# Two helices against a DUF1735 domain: a walk along the interface

## The sequences and the site

Our target is a DUF1735 domain-containing protein from Bacteroides xylanisolvens, and the sequence here may be one domain of it. The binder is a 72-residue minibinder.

Target: MKLHIYQLAFIAFTAFTVSSCKDTDINDEHHYDNKLYISSVPVTEDLLIKEDVLFDSRKITYRLAAPVDNEIQVSFDAKPSLAATYNLSYGDNATALPEAFYDIPVKNVTIQPGGISGDDIIVNFVNLNQLDDSRRYVLPVTITNVSGIGLLESARTTYFIIKGAALINVVANIKENYFPIKWT

Starting binder: SPIQIVKKGIRQLQRRKRRSEEFLQSLKEQVKKYPGKAPKLKEREQLVREEIREVEGQIRELEEILRELEAQ

The two are predicted to dock like this:
């Protein structure tokens, strides 16, 4: 999270210092800034909440800084090997989320000429109650290809953090722990 | 109080049901938008519907217990 904020601030600061003088500098500044990037948060942690979550659907958003006249094609995929990179970057010890617990139905999207974004990438999480409740899991999703524009490397990957949680049997818990004598 | 414990359990199950229903609605929208992906997404829909039915049964069981407690 903070790493991407610093990199965005660095880019904006650099663009400010370059943009002061000429038309070609303005064009270079727009060209330099006009890369494809993931615009949703770099790390999603709210999937760590309580045992009531078995299924969830999340979106990845992406965009350009300014429209271009050509079509842009973008491909996404999960990349479990980036779990190690996540752990190093964020000081964590998460396990890559196994494939059984997610799907990305549509991995290829298009930004139309003159547009700044296309359809969101949807990530479905399923059966989260079956994860080991003593572990943290990470799903890295990365841009695997871009055609028609450059890729901002510092914003090419987003991470979903999931904590496994035991699903409590609410009825049994109430009967066993609150009414053992009165129930009989 | 036993009545408040059962009411809290019902609210927890209702919350679980609502979250599953929201996800089911998301799957239905995904099927409509991406019909070529429908077989896997509809398989997911069926799994979610089965979970919703189970939670509904649990809510009904607790509602019956609550009625018995309130009649005492």
């Amino acid at each position: 999270m903070k790493l991407h904020i610093y990199q965005l601030a660095f880019i904006a600061f650099t663009a400010f210092t370059v943009s002061s003088c000429k038309d070609t500098d303005i064009n270079d500044e727009h060209h330099y800034d006009n890369k494809l990037y993931i615009s949703s948060v770099p790390v999603t942690e709210d999937l760590l909440i309580k045992e009531d979550v078995l299924f969830d659907s999340r979106k990845i958003t992406y965009r350009l800084a300014a429209p271009v006249d050509n079509e842009i094609q973008v491909s996404f995929d999960a990349k479990p090997s980036l779990a190690a990179t996540y752990n190093l970057s964020y000081g964590d010890n998460a396990t890559a989320l196994p494939e059984a617990f997610y799907d990305i139905p549509v991995k290829n999207v298009t930004i139309q000429p003159g547009g700044i974004s296309g359809d969101d990438i949807i990530v479905n999480f399923v059966n989260l109650n079956q994860l080991d409740d003593s572990r943290r899991y990470v799903l890295p999703v990365t841009i695997t290809n871009v055609s028609g524009i450059g890729l901002l490397e510092s914003a090419r990957t987003t991470y979903f953090i999931i904590k496994g949680a035991a699903l409590i049997n609410v009825v049994a818990n109430i009967k066993e722990n609150y009414f053992p004598i009165k129930w009989t | 109080s036993p009545i408040q414990i059962v009411k809290k359990g019902i609210r927890q199950l209702q919350r679980r049901k609502r979250r599953s229903e929201e996800f089911l609605q998301s799957l239905k929208e995904q099927v409509k938008k991406y019909p070529g992906k429908a077989p896997k997404l509809k398989e997911r829909e069926q799994l979610v519907r089965e979970e919703i039915r189970e939670v509904e049964g649990q809510i009904r069981e607790l509602e019956e217990i609550l009625r018995e407690l309130e009649a005492q």

Everything I describe, contacts and outcomes alike, is what a structure prediction model expects, not something measured, and real binding may differ.

The target offers three kinds of surface. One is a helix with a greasy face: Val170, Val171, Ile174 and Tyr178, with Phe179 just beyond. Another is a set of strands around Leu54, Phe55, Asn124 and Val126. Around these lie loops rich in acid, with Glu51, Asp52, Asp103 and Asp119.

The binder is two helices joined by a short loop. Its helix 1 starts near the target's Phe179, passes Val170 and Asp52, crosses the strands at Phe55 and ends by Asp119. The loop sits at the target's Pro105 and Val106. Helix 2 then runs back past Asp103 and Phe55 to Val171 and Lys175. Each variant is compared with the template, the best design so far.

## Helix 2, from the strands to the target's helix

We begin with Leu47Gln and Glu61Thr. In the template, Leu47 has no steady contact, while Glu61 packs on the target's Val171 and forms a salt bridge with its Lys175. This variant is predicted to bind worse, so the template stays. Gln47 does gain a hydrogen bond to the target's Asn127, but Thr61 touches nothing steadily. Losing the charge pair with Lys175 probably costs more than the new bond returns, though the two edits come together.

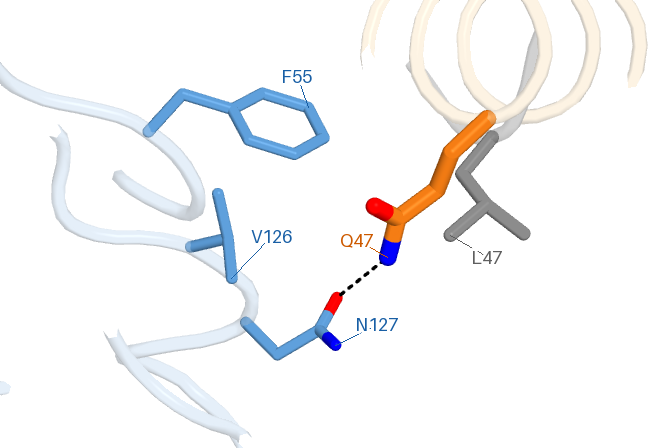
Close-up of Leu47Gln, old side chain in gray and new one in orange, with the target's Phe55, Val126 and Asn127 in blue. In every panel, a dashed line is a polar contact in that particular model; the text goes by what most predictions agree on, which may be fewer bonds.

Next come Gly9Val, in helix 1, and Ile65Phe, near the end of helix 2. Gly9 lies lightly against the target's Val170 and Ile174; Ile65 packs on its Trp183. The variant is much less likely to bind, by the model, and the template is unchanged. The model does not settle on a placement, so there are no new contacts to read. Both edits add bulk, which may be hard to fit at one site or both.

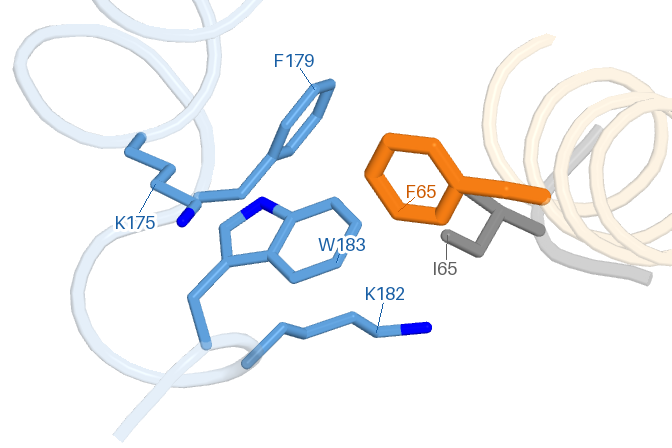
Close-up of Ile65Phe with the target's Lys175, Phe179, Lys182 and Trp183.

## The loop and the middle of helix 1

Now Ser20Pro and Lys37Ser. Ser20 sits mid-helix, just brushing the target's Phe55. Lys37, in the loop, packs on Pro105 and Val106 and hydrogen-bonds to the backbone of Pro105. Affinity is expected to fall sharply, and the template stands. Again the binder finds no reliable position. Proline disrupts the hydrogen bonding inside a helix, which is a likely part of the trouble, but the serine edit cannot be cleared.

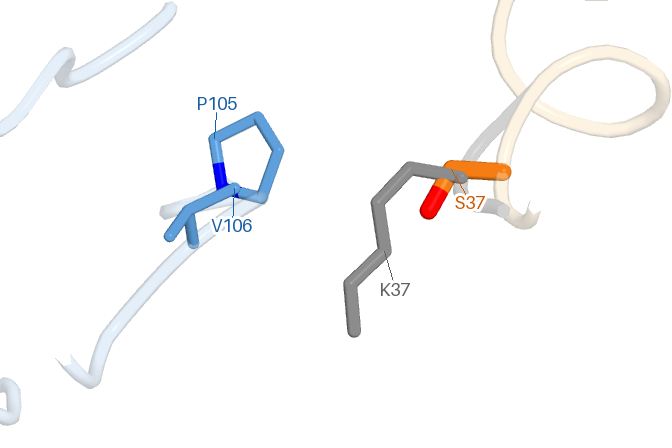
Close-up of Lys37Ser, the variant laid onto the earlier design's pose, with the target's Pro105 and Val106.

Lys37Ser returns with Pro2Leu, Ser20Asn and Val48Ala. Pro2 packs on the target's Phe179 and Val48 on its Phe55; Ser20 and Lys37 are as before. This variant, too, is predicted to bind far worse, and none of its edits is kept. The binder takes a different pose, in which Leu2 packs on Tyr178, Asn20 only grazes Ser134, and Ser37 and Ala48 have no steady contact. Serine is probably too short to replace lysine's reach to the loop, but four edits and a moved binder blur the blame.

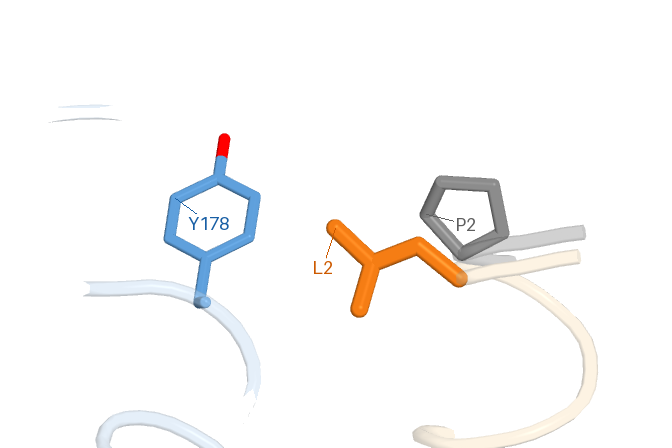
Close-up of Pro2Leu, the old binder laid onto the new pose, with the target's Tyr178.

## The start of helix 1

Pro2Leu comes back, this time with Arg15Lys. Pro2 packs on the target's Phe179, and Arg15 barely meets its Asp52. By the model this variant is about as likely to bind as the template, which we keep. Leu2 now packs on both Tyr178 and Phe179, Lys15 is as marginal as the arginine was, and Val6 loses its packing on Phe179. That loss may offset leucine's extra greasy contact.

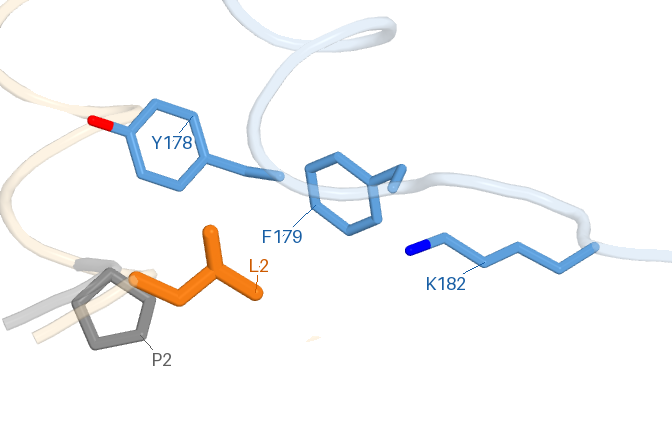
Close-up of Pro2Leu with the target's Tyr178, Phe179 and Lys182.

The next variant carries Ile5Tyr, Phe23Ser, Leu62Asp and Leu69Phe. All four old residues are buried against the target: Ile5 on Ile174 and Tyr178, Phe23 across Phe55, Asp56, Ser57, Asn124 and Val126, Leu62 on Val171 and Ile174, and Leu69 on Phe179. The variant is much less likely to bind, by the model, and we return to the template. No dependable pose emerges. An acid at 62 would face a greasy patch, and serine at 23 gives up a large aromatic surface; either could plausibly do this, and the variant cannot separate them.

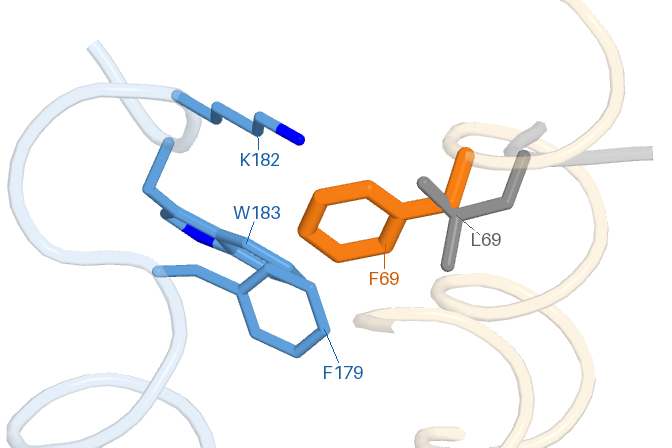
Close-up of Leu69Phe, the variant laid onto the earlier design's pose, with the target's Phe179, Lys182 and Trp183.

Then we have Pro2Leu, Gln12Arg, Arg19Asn and Lys37Gln. Gln12 hydrogen-bonds to the target's Asp52 and packs on Val170, Arg19 packs on Val53, and Pro2 and Lys37 make the contacts already described. This variant is predicted to bind better, and all four edits enter the template. Arg12 forms salt bridges with Glu51 and Asp52 and still packs on Val170. Asn19 hydrogen-bonds to the backbone of Phe55, and Gln37 keeps the hydrogen bond to the backbone of Pro105. A positive charge between two acids is a sensible source of the gain, though the edits share the credit.

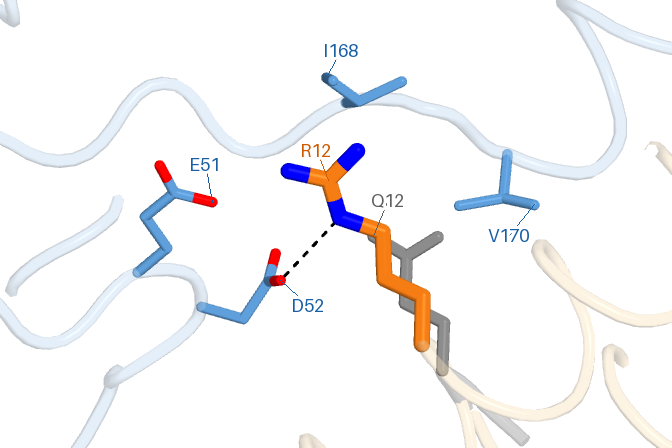
Close-up of Gln12Arg with the target's Glu51, Asp52, Ile168 and Val170.

From this new template, we try Leu2Trp, Leu27Gln, Lys40Tyr and Leu47Ile. Leu2 packs on the target's Tyr178 and Phe179, Leu27 lightly touches Asn124, Lys40 packs on Asp103, and Leu47 now packs on Phe55. Affinity is expected to drop steeply, so none of these edits carries forward. The model offers no trustworthy placement. Replacing Lys40 removes a positive charge beside an acid, one possible reason among four.

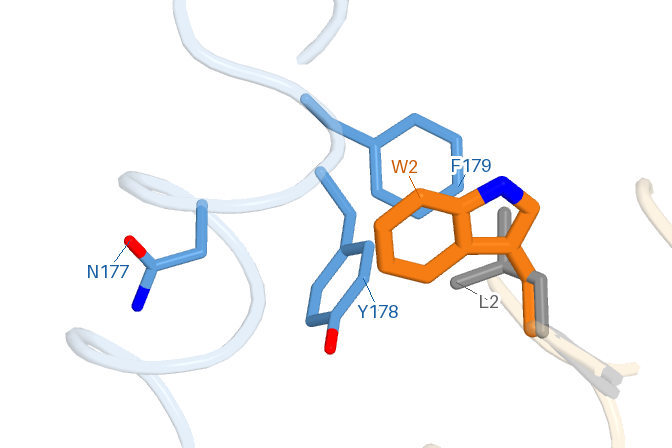
Close-up of Leu2Trp, the variant laid onto the earlier design's pose, with the target's Asn177, Tyr178 and Phe179.

## Helix 2 beside Asp103 and Pro105

Here the edits are Glu22Arg, Arg44Leu, Glu45Met and Glu54Lys. Only Arg44 has steady contacts: a salt bridge with the target's Asp103 and packing on Val126. The variant is more likely to bind, by the model, and becomes the template with all four edits. That is curious, because the salt bridge is gone. Leu44 simply packs on Asp103, and the other three new residues still touch nothing steadily. The contacts do not explain the gain.

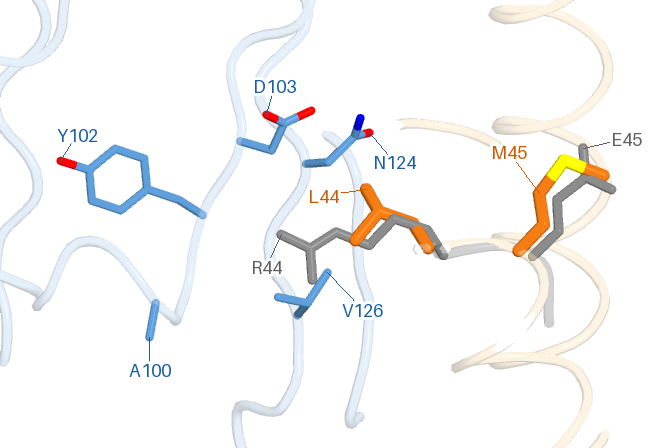
Close-up of Arg44Leu and Glu45Met with the target's Ala100, Tyr102, Asp103, Asn124 and Val126.

Staying nearby, we take Lys33Tyr and Leu41Phe. Lys33, at the end of helix 1, packs on the target's Asp119 and forms a salt bridge with it; Leu41 packs on Pro105. Binding is predicted to be far worse, and the template holds. Phe41 still packs on Pro105, whereas Tyr33 has no steady contact. The missing charge pair with Asp119 is the likelier cause, although the edits are not tested apart.

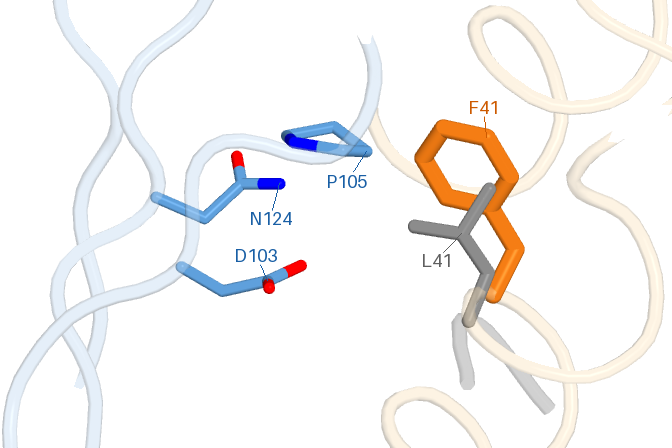
Close-up of Leu41Phe with the target's Asp103, Pro105 and Asn124.

## Around Phe55

We move back along helix 2 for Glu51Ile and Ile65Phe. Glu51 packs on the target's Leu54 and Phe55, and Ile65 on its Trp183. This variant is expected to bind much more weakly, and neither edit is kept. Ile51 holds the same two neighbors, but Phe65 has no steady contact. The binder also shifts, and Arg12 loses its salt bridge with Asp52. That lost charge pairing may matter, but which edit moves the binder is unclear.

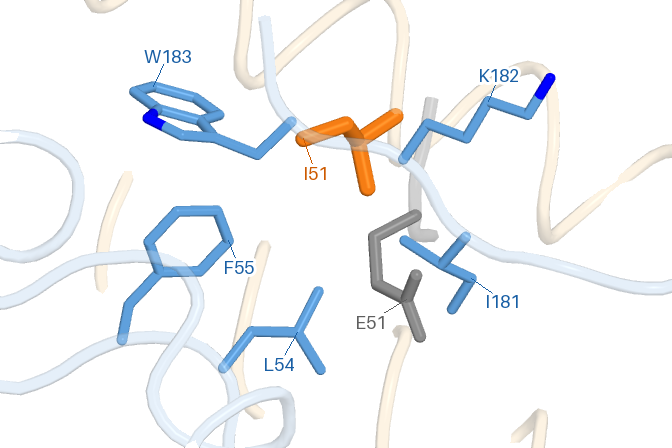
Close-up of Glu51Ile with the target's Leu54, Phe55, Ile181, Lys182 and Trp183.

Across from there, the edits are Phe23Tyr and Val48Ala. Phe23 spreads over the target's Phe55, Asp56, Ser57, Asn124 and Val126, while Val48 packs on Phe55. The model predicts better binding, and both edits join the template. Tyr23 keeps most of that packing, trades Val126 for Phe125, and adds a hydrogen bond to the backbone of Phe125. Ala48 barely reaches Phe55, while Ser20 now packs there. Tyrosine stays aromatic while adding a polar group, which probably helps, but the alanine edit may contribute too.

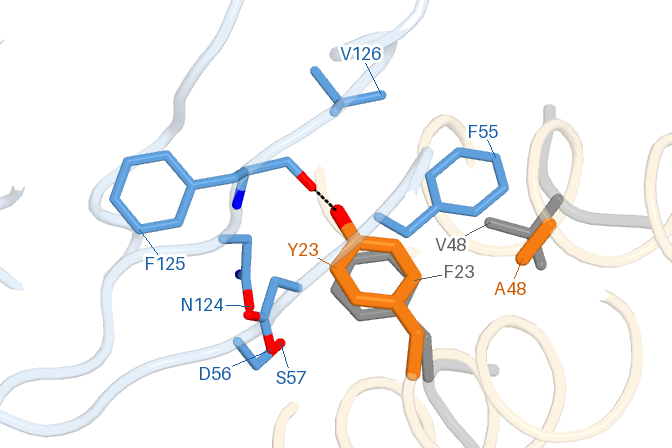
Close-up of Phe23Tyr and Val48Ala with the target's Phe55, Asp56, Ser57, Asn124, Phe125 and Val126.

## Helix 1 on the greasy face, and its neighbors

With that template, we test Ile5Val and Leu27Val. Ile5 packs on the target's Ile174 and Tyr178; Leu27 only brushes Asn124. Predicted affinity hardly changes, and the template remains. Val5 keeps both neighbors, and Val27 is as marginal as leucine was. Both edits swap one greasy side chain for a slightly smaller one, which fits the flat result.

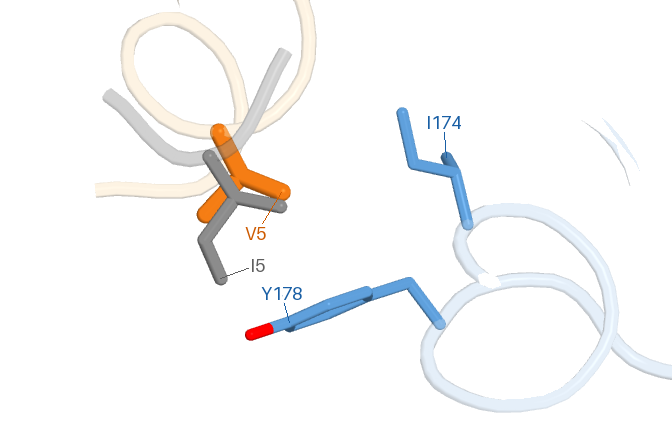
Close-up of Ile5Val with the target's Ile174 and Tyr178.

A broader variant combines Lys33Arg, Ala48Glu, Glu51Val and Ile65Asp. Lys33 pairs with the target's Asp119, Ala48 lies near Phe55, Glu51 packs on Leu54 and Phe55, and Ile65 lightly touches Lys175 and Phe179. By the model, this one is much less likely to bind, so the template is kept. No pose is reliable enough to interpret. Arginine keeps the positive charge at 33, so charge loss there is not the explanation; a new acid beside greasy Phe55 might be.

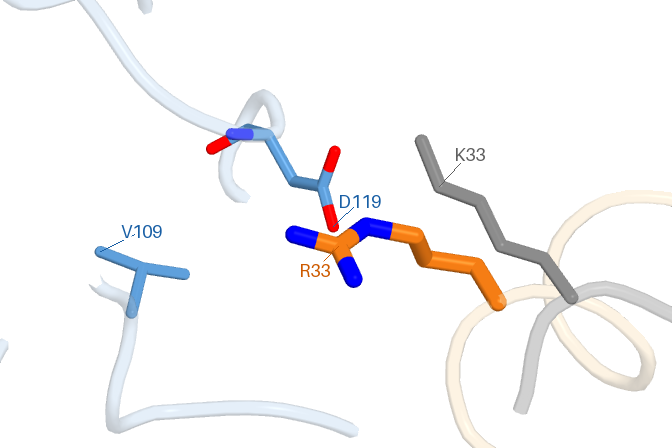
Close-up of Lys33Arg, the variant laid onto the earlier design's pose, with the target's Val109 and Asp119.

Two edits follow, Leu13Ala and Glu51Arg. Leu13 packs on the target's Val170, and Glu51 on Leu54 and Phe55. The expected result is a large loss of affinity, and the template stays put. Once more the placement is too uncertain to read. Alanine offers Val170 much less greasy surface, a plausible weakness, but the reversed charge at 51 is there as well.

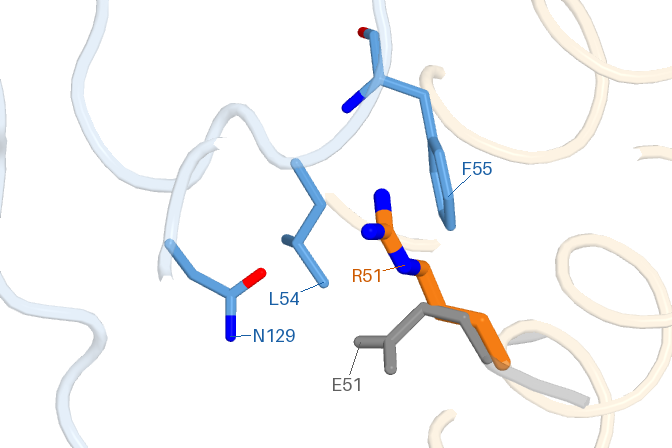
Close-up of Glu51Arg, the variant laid onto the earlier design's pose, with the target's Leu54, Phe55 and Asn129.

Now Leu2Tyr, Ile5Met, Tyr23Lys and Lys40Arg. Leu2 and Ile5 sit on the greasy end of the target's helix, Tyr23 covers the strands around Phe55, and Lys40 packs on Asp103. The variant is predicted to bind about as well as the template, which is retained. The binder shifts: Tyr2 packs on Asn177 and Tyr178, and Met5 on Asn177 alone. Lys23 pairs with Asp56 but sits near the like charge of Arg58, while Arg40 forms a salt bridge with Asp103. New charge pairs may make up for lost packing.

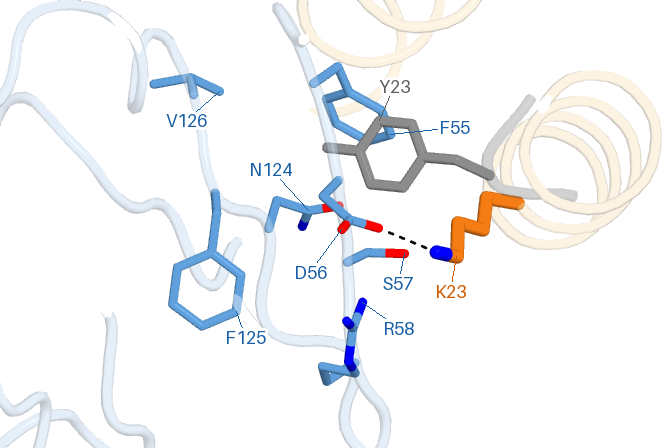
Close-up of Tyr23Lys with the target's Phe55, Asp56, Ser57, Arg58, Asn124, Phe125 and Val126.

## The whole complex

That was the last variant. The best design overall is the one that brought in Phe23Tyr and Val48Ala on top of the eight edits kept earlier, and the model expects it to bind far better than the starting binder.

Final design: SLIQIVKKGIRRLQRRKRNSERYLQSLKEQVKKYPGQAPKLKELMQLAREEIRKVEGQIRELEEILRELEAQ

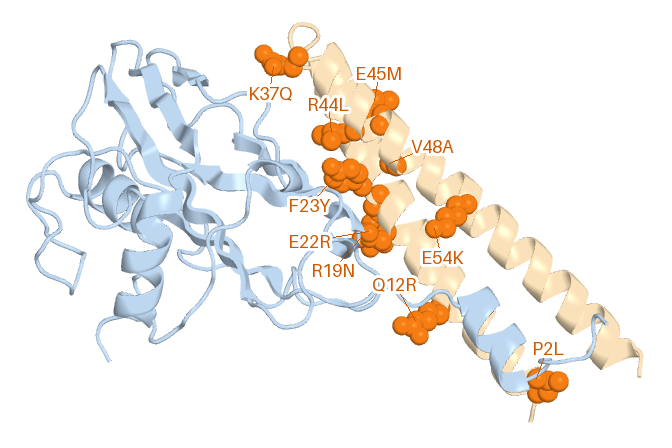
The whole final complex, target in pale blue and binder in pale orange, with side chains that differ from the start as orange spheres.

## What this target wants from a binder

Along the target's helix, the predictions favor greasy side chains at binder positions 2, 5, 13 and 62. Valine serves about as well as isoleucine at 5, while Leu13Ala and Leu62Asp appear only in variants that fall badly, always with other edits.

Facing the acidic loops, they favor positive charge: arginine at 12, and lysine at 33, where both replacements tried sit in much weaker variants. Arg16, never edited, pairs with Asp52 throughout the favored designs. Charge is no universal rule, though, since Arg44Leu belongs to a variant that improves.

Over the strands, an aromatic at 23 looks best, with tyrosine in the final design, yet lysine there is tolerated in one shifted pose. Alanine suits 48 in the final setting. Glu51 is best left alone, since isoleucine, valine and arginine all come with large losses, and so is Ile65, though neither position is tested by itself. In the loop, 37 favors a side chain long enough to reach Pro105, such as glutamine or lysine, over serine.

Above all, the predictions advise against proline within helix 1, acids against greasy patches, and giving up the charge pairs with Asp52, Asp119 and Lys175.